The target is D-ribose pyranase from Corynebacterium, an enzyme that interconverts the pyranose and furanose forms of ribose. Its site combines strand residues, several of them charged, with neighbouring loops and a hydrophobic C-terminal tail.

Target sequence: MRKQGILNPELTWAISRLGHTDTFAIGDCGLPLPDGVKVIDLSLVFGVPSFADVARAILNEVVVEAVAIADSTPREIRELLPNVPVRETTHETLKNRLAECRFIVRTGETTPFANAIFRSGVAF

Starting design, a 63-residue minibinder: MREYFEALRRLREQAERTRNPRIRARIEYVVREYGENAGIYTPEEARFQAGRYRKFLARVKAQ

Computed backbone of the complex, before any changes:
């Protein structure tokens, strides 16, 4: 058994394959998901897991160098992002960029516009 | 972008002085990876990364 960290094997596999400049997304339960992108669906019921729970678990293991969010993203979600530059765009543009991601993690989060795209950096 | 490439240049110079092969290899990897991908960064992202390079340089000099 692992000492700590993410238990989900699909999520662990996906984050282990992230290279520099690869992107991934974490989204709320209502986020429309594009065809042809790997989806890791962690949702159980409304609100579980929260965006916060998933983001904390992933950001504890992944070096992120930049984040993209919609300009409509609530303050509570913005506060969960790592201390790196943040690009703001429209929600429609953010949704269109989901197709470029290596994978998308779906949460049970019910807060509208609780979505972010993360770009993987290099640990050093 | 001047800060960005200046900070990478200083790391490259440090790699030449570094005796520990593991540390030298680490520096050389960082310089290559970020030199090759510089074109994707906004000015804000480049300034952020330059700060990371300067902190890394300080750490490797202390070793």
């Amino acid at each position: 058994m692992r000492k700590q960290g993410i238990l989900n094997p699909e999520l662990t596999w996906a984050i282990s394959r992230l290279g520099h400049t690869d992107t991934f997304a974490i989204g709320d339960c209502g986020l429309p998901l594009p065809d042809g992108v790997k989806v890791i669906d962690l949702s159980l019921v409304f609100g579980v897991p929260s965006f916060a729970d998933v983001a904390r678990a992933i950001l504890n293991e992944v070096v992120v160098e930049a984040v993209a969010i919609a300009d409509s993203t609530p303050r509570e979600i913005r506060e969960l992002l790592p201390n790196v530059p943040v690009r703001e765009t429209t929600h429609e543009t953010l949704k269109n960029r989901l197709a470029e991601c290596r994978f998308i993690v779906r949460t049970g989060e019910t807060t509208p516009f609780a979505n972010a795209i993360f770009r993987s950096g290099v640990a050093f | 972008m001047r800060e960005y490439f200046e900070a990478l240049r200083r790391l490259r110079e440090q790699a030449e002085r570094t005796r520990n092969p593991r540390i030298r290899a680490r520096i050389e990897y960082v310089v290559r990876e970020y030199g090759e991908n510089a074109g994707i960064y906004t000015p804000e992202e480049a300034r952020f990364q330059a700060g990371r390079y300067r902190k890394f340089l300080a750490r490797v000099k202390a070793q």

Helix 2 of the binder lies against target H20, T21 and the tail, V122 to F124. The following loop reaches target H20 and E65, and helix 3 meets target N83 to P85, R87, R119 and the tail. All structures and binding effects described here are computational predictions, not measurements. Each step mutates the reference, the best design so far, which is initially the starting design.

Step 1 introduces R26L and F48Y. Of the two designs, the reference is the better predicted binder. In the reference, R26 on helix 2 hydrogen-bonds to the backbone of target A123 and rests against F124, while F48 on helix 3 covers target N83, V84 and P85. The variant cannot be placed reliably on the target, so contacts do not explain the decline, and the pair is dropped.

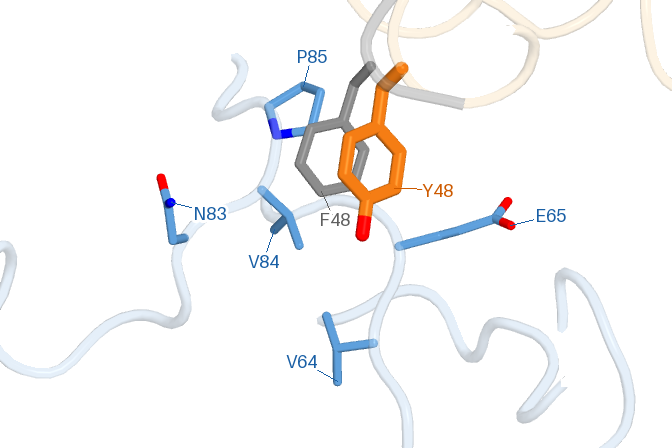
F48Y near target V64, E65, N83, V84 and P85, with the old side chain gray, the new one orange and target residues blue. Dashes in these pictures mark polar contacts in a single prediction; some don't hold up in repeat predictions, and the text doesn't count them.

Step 2 combines F48Y with Y53F, both on helix 3. With these in place, predicted binding rises sharply. Y48 keeps contact with target V84 and P85 but not N83, and F53 meets target F124 as the tyrosine did. Removing a hydroxyl beside that nonpolar ring may be favorable, although neither mutation is tested alone. This variant becomes the reference.

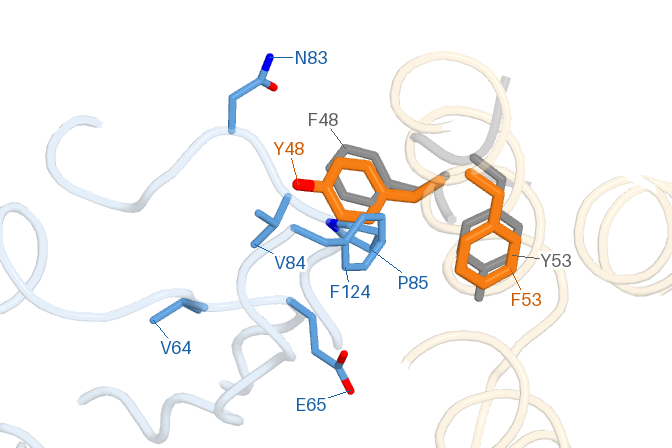
F48Y and Y53F with target V64, E65, N83, V84, P85 and F124.

Step 3 makes F56E, with which the binder likely ranks far below the reference. F56 on helix 3 lies against target F124, and the variant has no dependable binding geometry. A carboxylate is presumably a poor substitute for an aromatic ring in this hydrophobic cluster. F56 is retained.

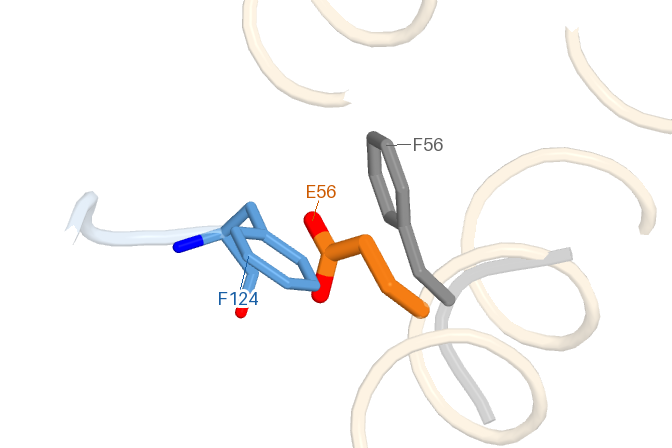
F56E beside target F124, overlaid on the reference pose.

Step 4 pairs Y41H with Y48L, which according to the prediction likely diminishes binding greatly. The binder's loop residue Y41 hydrogen-bonds to target H20 and E65, and its Y48 covers target V84 and P85. Histidine may be too short for those bonds, and leucine offers no flat ring to the proline, but the variant's placement is too uncertain to tell. Neither mutation is kept.

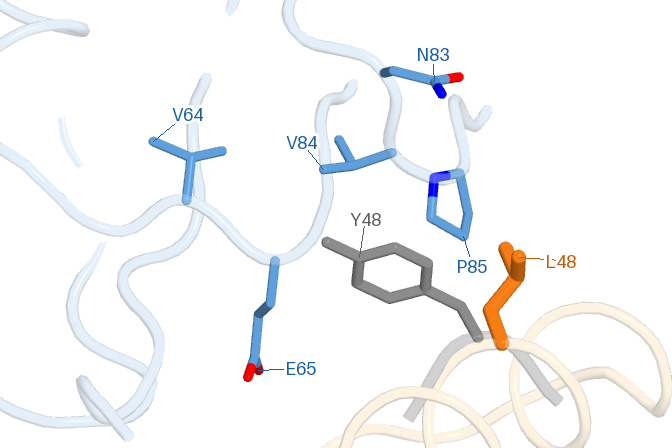
Y48L near target V64, E65 and N83 to P85, overlaid on the reference pose.

Step 5 introduces R26V and R59L, and the modelled association with the target seems to hold. R26 on helix 2 and R59 on helix 3 hydrogen-bond to the target backbone at A123 and F124, respectively. V26 only grazes target F124, and L59 has no persistent contact, which suggests that these bonds contribute little. The reference is unchanged.

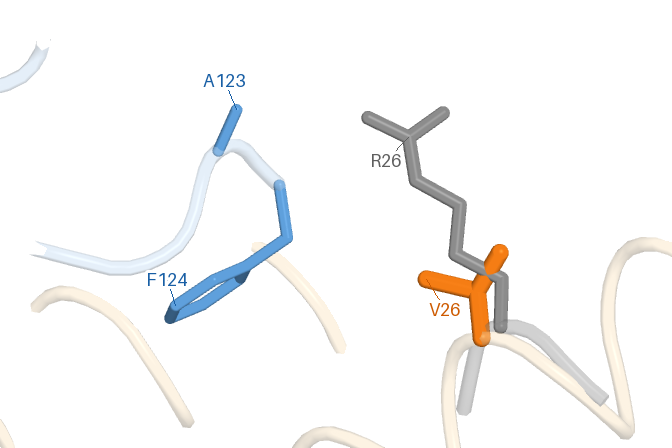
R26V beside target A123 and F124.

Step 6 makes I40L and F53Y. Between reference and variant, the reference is predicted to bind far better. At the end of helix 2, L40 preserves the contact of I40 with target T21 and its backbone hydrogen bond to target R87, but loses R119. Y53 still touches target F124. The altered branching, the restored hydroxyl or both could be responsible, and both mutations are discarded.

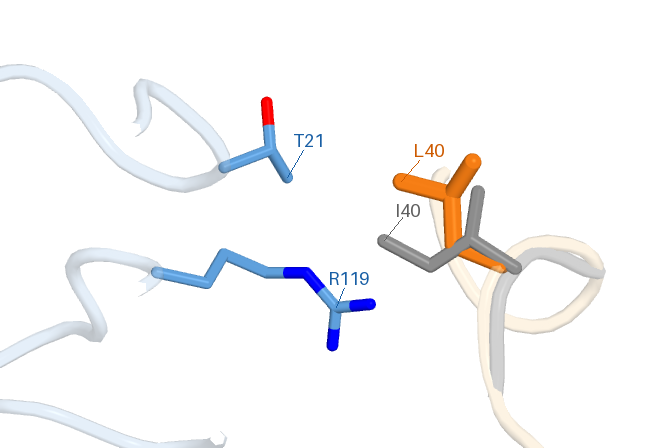
I40L with target T21 and R119.

Step 7 combines I40V, Y48K and R59E, and computed binding falls steeply. V40 keeps the backbone bond to target R87 but no longer reaches T21 or R119. K48 touches target P85 and bonds to the N83 backbone while giving up V84. E59 loses the bond to target F124, and binder E45 separates from target A66. The loss of packing plausibly outweighs the new hydrogen bond, and the reference stands.

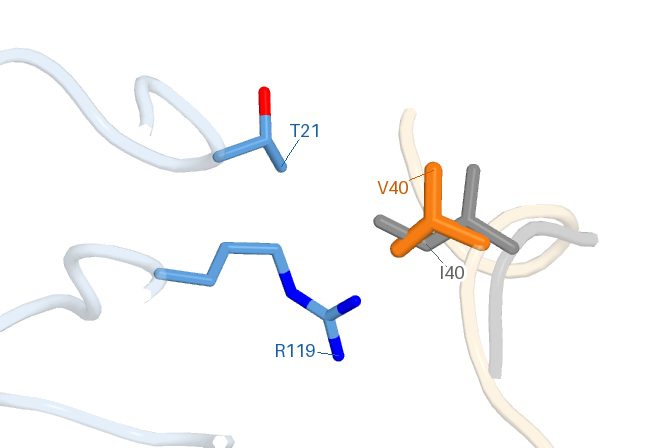
I40V with target T21 and R119.

Step 8 introduces R26L, R52K and K55R, with which the design likely ranks above the reference in predicted binding. L26 trades the backbone bond to target A123 for packing against F124. On helix 3, K52 stays against target F124 but loses the arginine's bond to the V122 backbone, and position 55 has no lasting target contact before or after. Added nonpolar contact with the tail may help, but R26L was also part of the unfavorable step 1, so the credit belongs to the set. All three are carried forward.

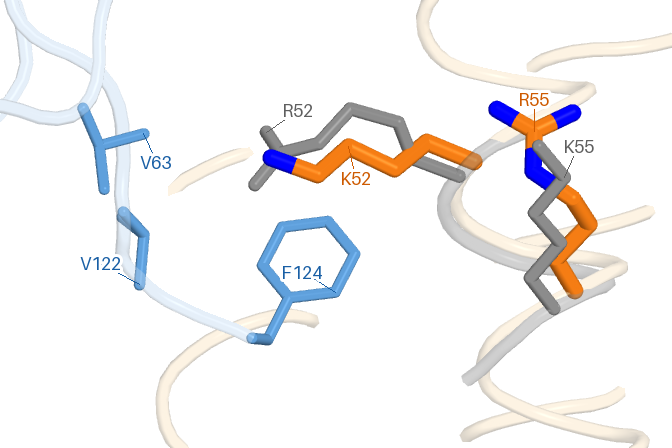
R52K and K55R with target V63, V122 and F124.

Step 9 makes Q49F on helix 3, which by the model's account likely has no effect on binding. A hydrogen bond to target E65 gives way to packing against the same residue. Binder Y41 gains contact with target R119, while binder E45 loses target A66. These changes may offset one another, and the mutation is not adopted.

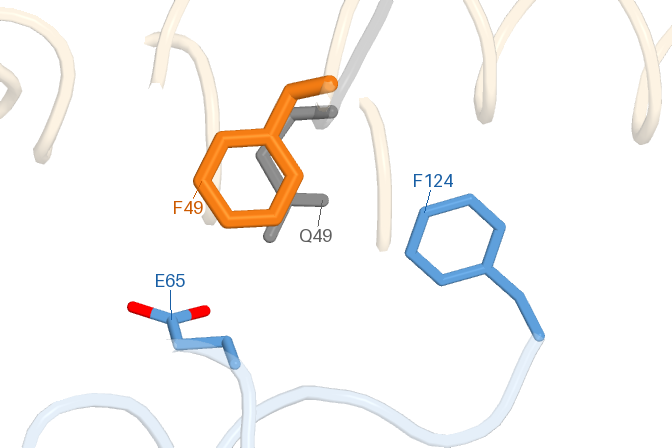
Q49F with target E65 and F124.

Step 10 combines Y34H, N37L and Y41K, and the predicted association seems to deteriorate severely. In the reference, Y34 on helix 2 hydrogen-bonds to target H20, E65 and the V122 backbone while lying against H20, V122 and F124. Binder Y41 also bonds to target H20 and E65, and binder N37 touches target T21. No reliable complex emerges, possibly because replacing both tyrosines dismantles this polar network. The variant is set aside.

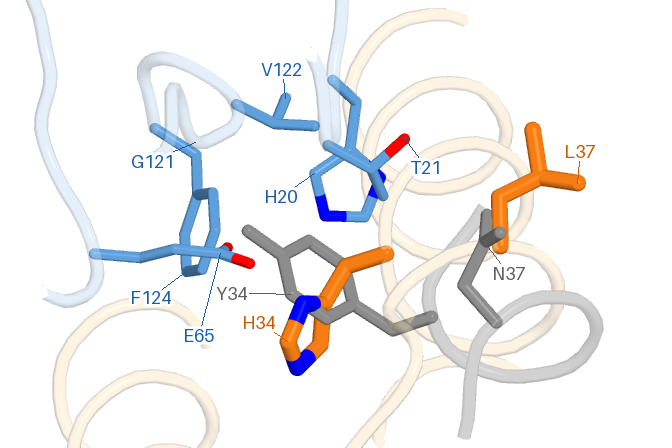
Y34H and N37L with target H20, T21, E65, G121, V122 and F124, overlaid on the reference pose.

Step 11 introduces Y29R, E44K and Y48E. Of the two designs, the reference is by far the better binder in the prediction. Y29 on helix 2 ordinarily contacts target V122, while E44 and Y48 on helix 3 meet target P85. The new contacts are uncertain, but charged groups probably suit these nonpolar patches less than aromatic rings do. None of the three is retained.

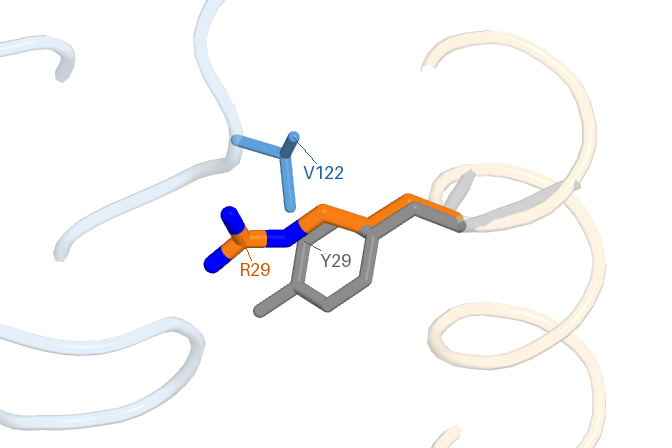
Y29R beside target V122, overlaid on the reference pose.

Step 12 makes N37D alone, and predicted binding drops markedly. N37 on helix 2 sits against target T21, and the variant finds no convincing placement. Because aspartate nearly matches asparagine in shape, the probable cause is the added negative charge or the loss of the amide donor. N37 stays.

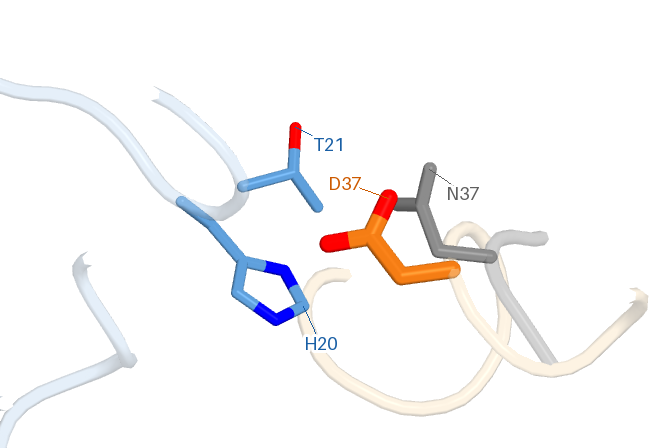
N37D near target H20 and T21, overlaid on the reference pose.

Step 13 pairs E44V with E45W, and the design is expected to rank far below the reference as a binder. Both helix 3 glutamates touch target P85, and E45 also contacts target A66 and forms salt bridges with R87 and R119. The variant's geometry is unresolved, but a bulky, neutral tryptophan cannot supply that charge pairing. Both glutamates remain.

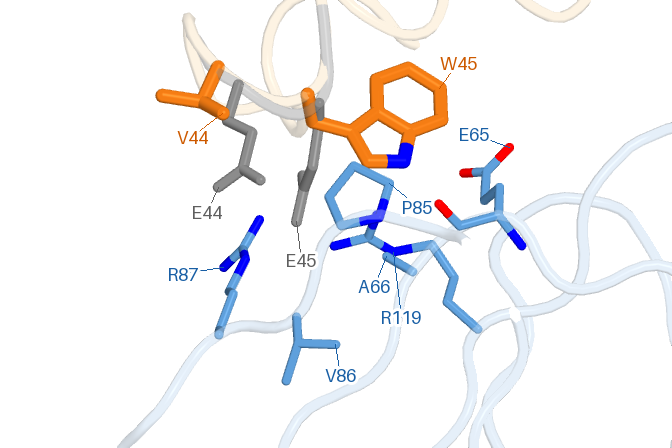
E44V and E45W with target E65, A66, P85 to R87 and R119, overlaid on the reference pose.

Step 14 combines E33D, Y41M and F56Y, which the model suggests greatly weakens binding. E33 on helix 2 hydrogen-bonds to target H20 and lies against H20 and V122. Aspartate shortens that reach, M41 lacks the hydroxyl for bonding to target H20 and E65, and Y56 adds polarity to a ring that faces target F124. Without a trustworthy structure, any of these could contribute. The reference is kept.

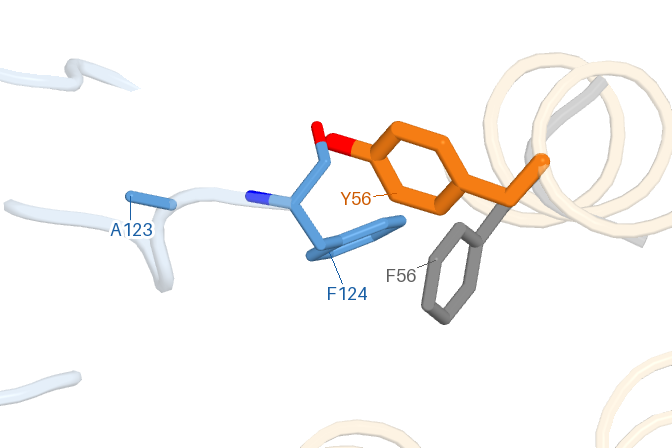
F56Y near target A123 and F124, overlaid on the reference pose.

Step 15 makes Q49L, and the computed association seems to improve. Q49 hydrogen-bonds to target E65, whereas L49 only brushes it, so the contacts do not explain the gain. Since phenylalanine here was neutral, hydrophobicity alone seems insufficient, and leucine's smaller size or helix preference may matter. This variant becomes the reference.

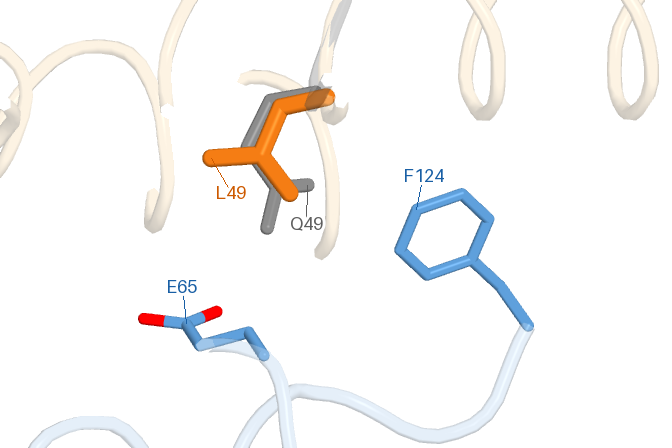
Q49L with target E65 and F124.

Step 16 introduces E33A and E45D. Of the two designs, the reference is predicted to be much the stronger binder. A33 loses the hydrogen bond to target H20 and scarcely reaches H20 or V122. D45 pairs with target R119 instead of R87 and leaves A66 and P85. The hydrogen bonds from binder Y34 to target H20 and from binder I40 to target R87 also disappear, suggesting that the shorter side chains unsettle their neighbours. Neither mutation is kept.

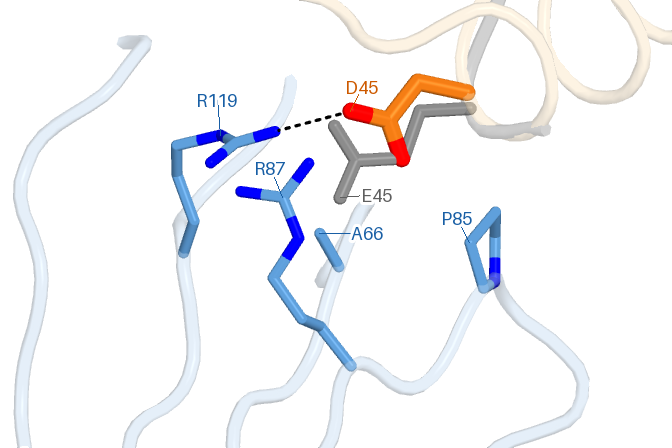
E45D with target A66, P85, R87 and R119.

Step 17 pairs E45K with F56Y, and with these in place modelled binding falls heavily. No clear binding arrangement is obtained. Lysine replaces the salt-bridge partner of target R87 with a like charge and may be repelled, although the new hydroxyl near target F124 could also contribute. The pair is rejected.

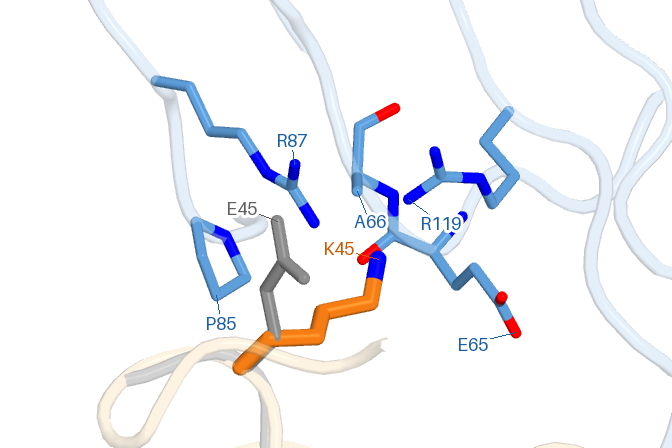
E45K with target E65, A66, P85, R87 and R119, overlaid on the reference pose.

Step 18 makes E45N, with which the design likely ranks far below the reference in predicted binding. The variant cannot be positioned with confidence. Asparagine lacks the charge that pairs with target R87 and probably the length to reach A66 and P85. This single mutation isolates the importance of E45 and agrees with the tryptophan, aspartate and lysine variants. E45 is retained.

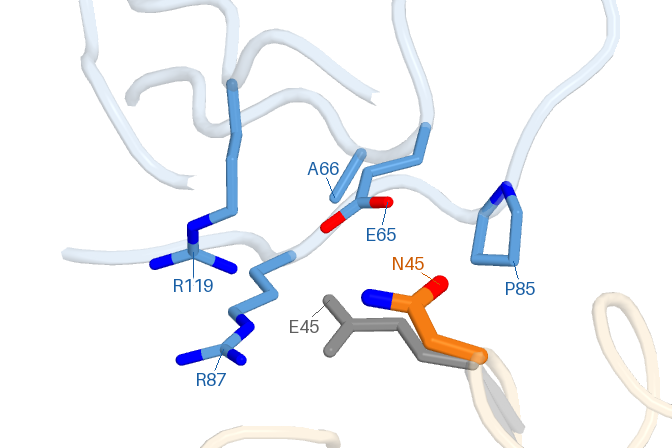
E45N with target E65, A66, P85, R87 and R119, overlaid on the reference pose.

The best design overall is that of step 15, which carries R26L, F48Y, Q49L, R52K, Y53F and K55R. It is predicted to bind far better than the starting design, and its interface is modelled with confidence.

Final sequence: MREYFEALRRLREQAERTRNPRIRALIEYVVREYGENAGIYTPEEARYLAGKFRRFLARVKAQ

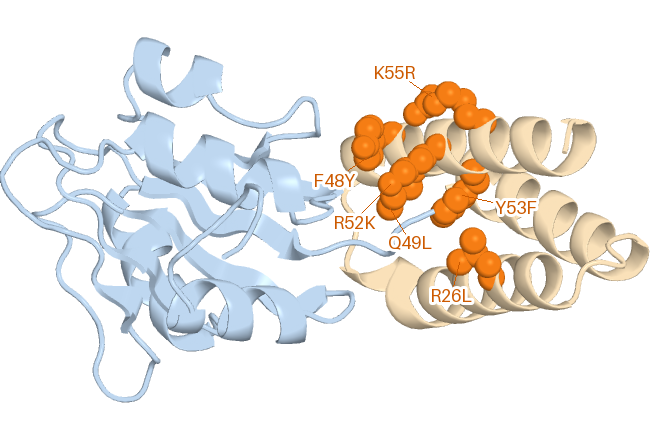
The final complex, with the target pale blue, the binder pale orange and side chains that differ from the start as orange spheres.

The predictions favor a binder that surrounds the target's tail with nonpolar surface: V30, Y34, F53, F56 and the side chain of K52 against target F124, and Y29 against target V122. They also favor an aromatic residue at binder position 48 over target V84 and P85, and leucine at 49. On the polar side, the preferred design has glutamate at 45 to pair with target R87, asparagine at 37 beside target T21, and isoleucine at 40 against target T21 and R119. Binder Y34 and Y41 hydrogen-bond to target H20 and E65, with binder E33 joining them at H20.

Single mutations support the choices at binder positions 37, 45, 49 and 56, whereas the rest are inferred from contacts and combined mutations. The bonds from binder R26 and R59 to the tail's backbone appear dispensable. The changes to avoid, by these predictions, are acidic residues at 37 or 56, any shortening, neutralizing or charge reversal of E45, and replacement of the interface tyrosines with smaller or charged side chains.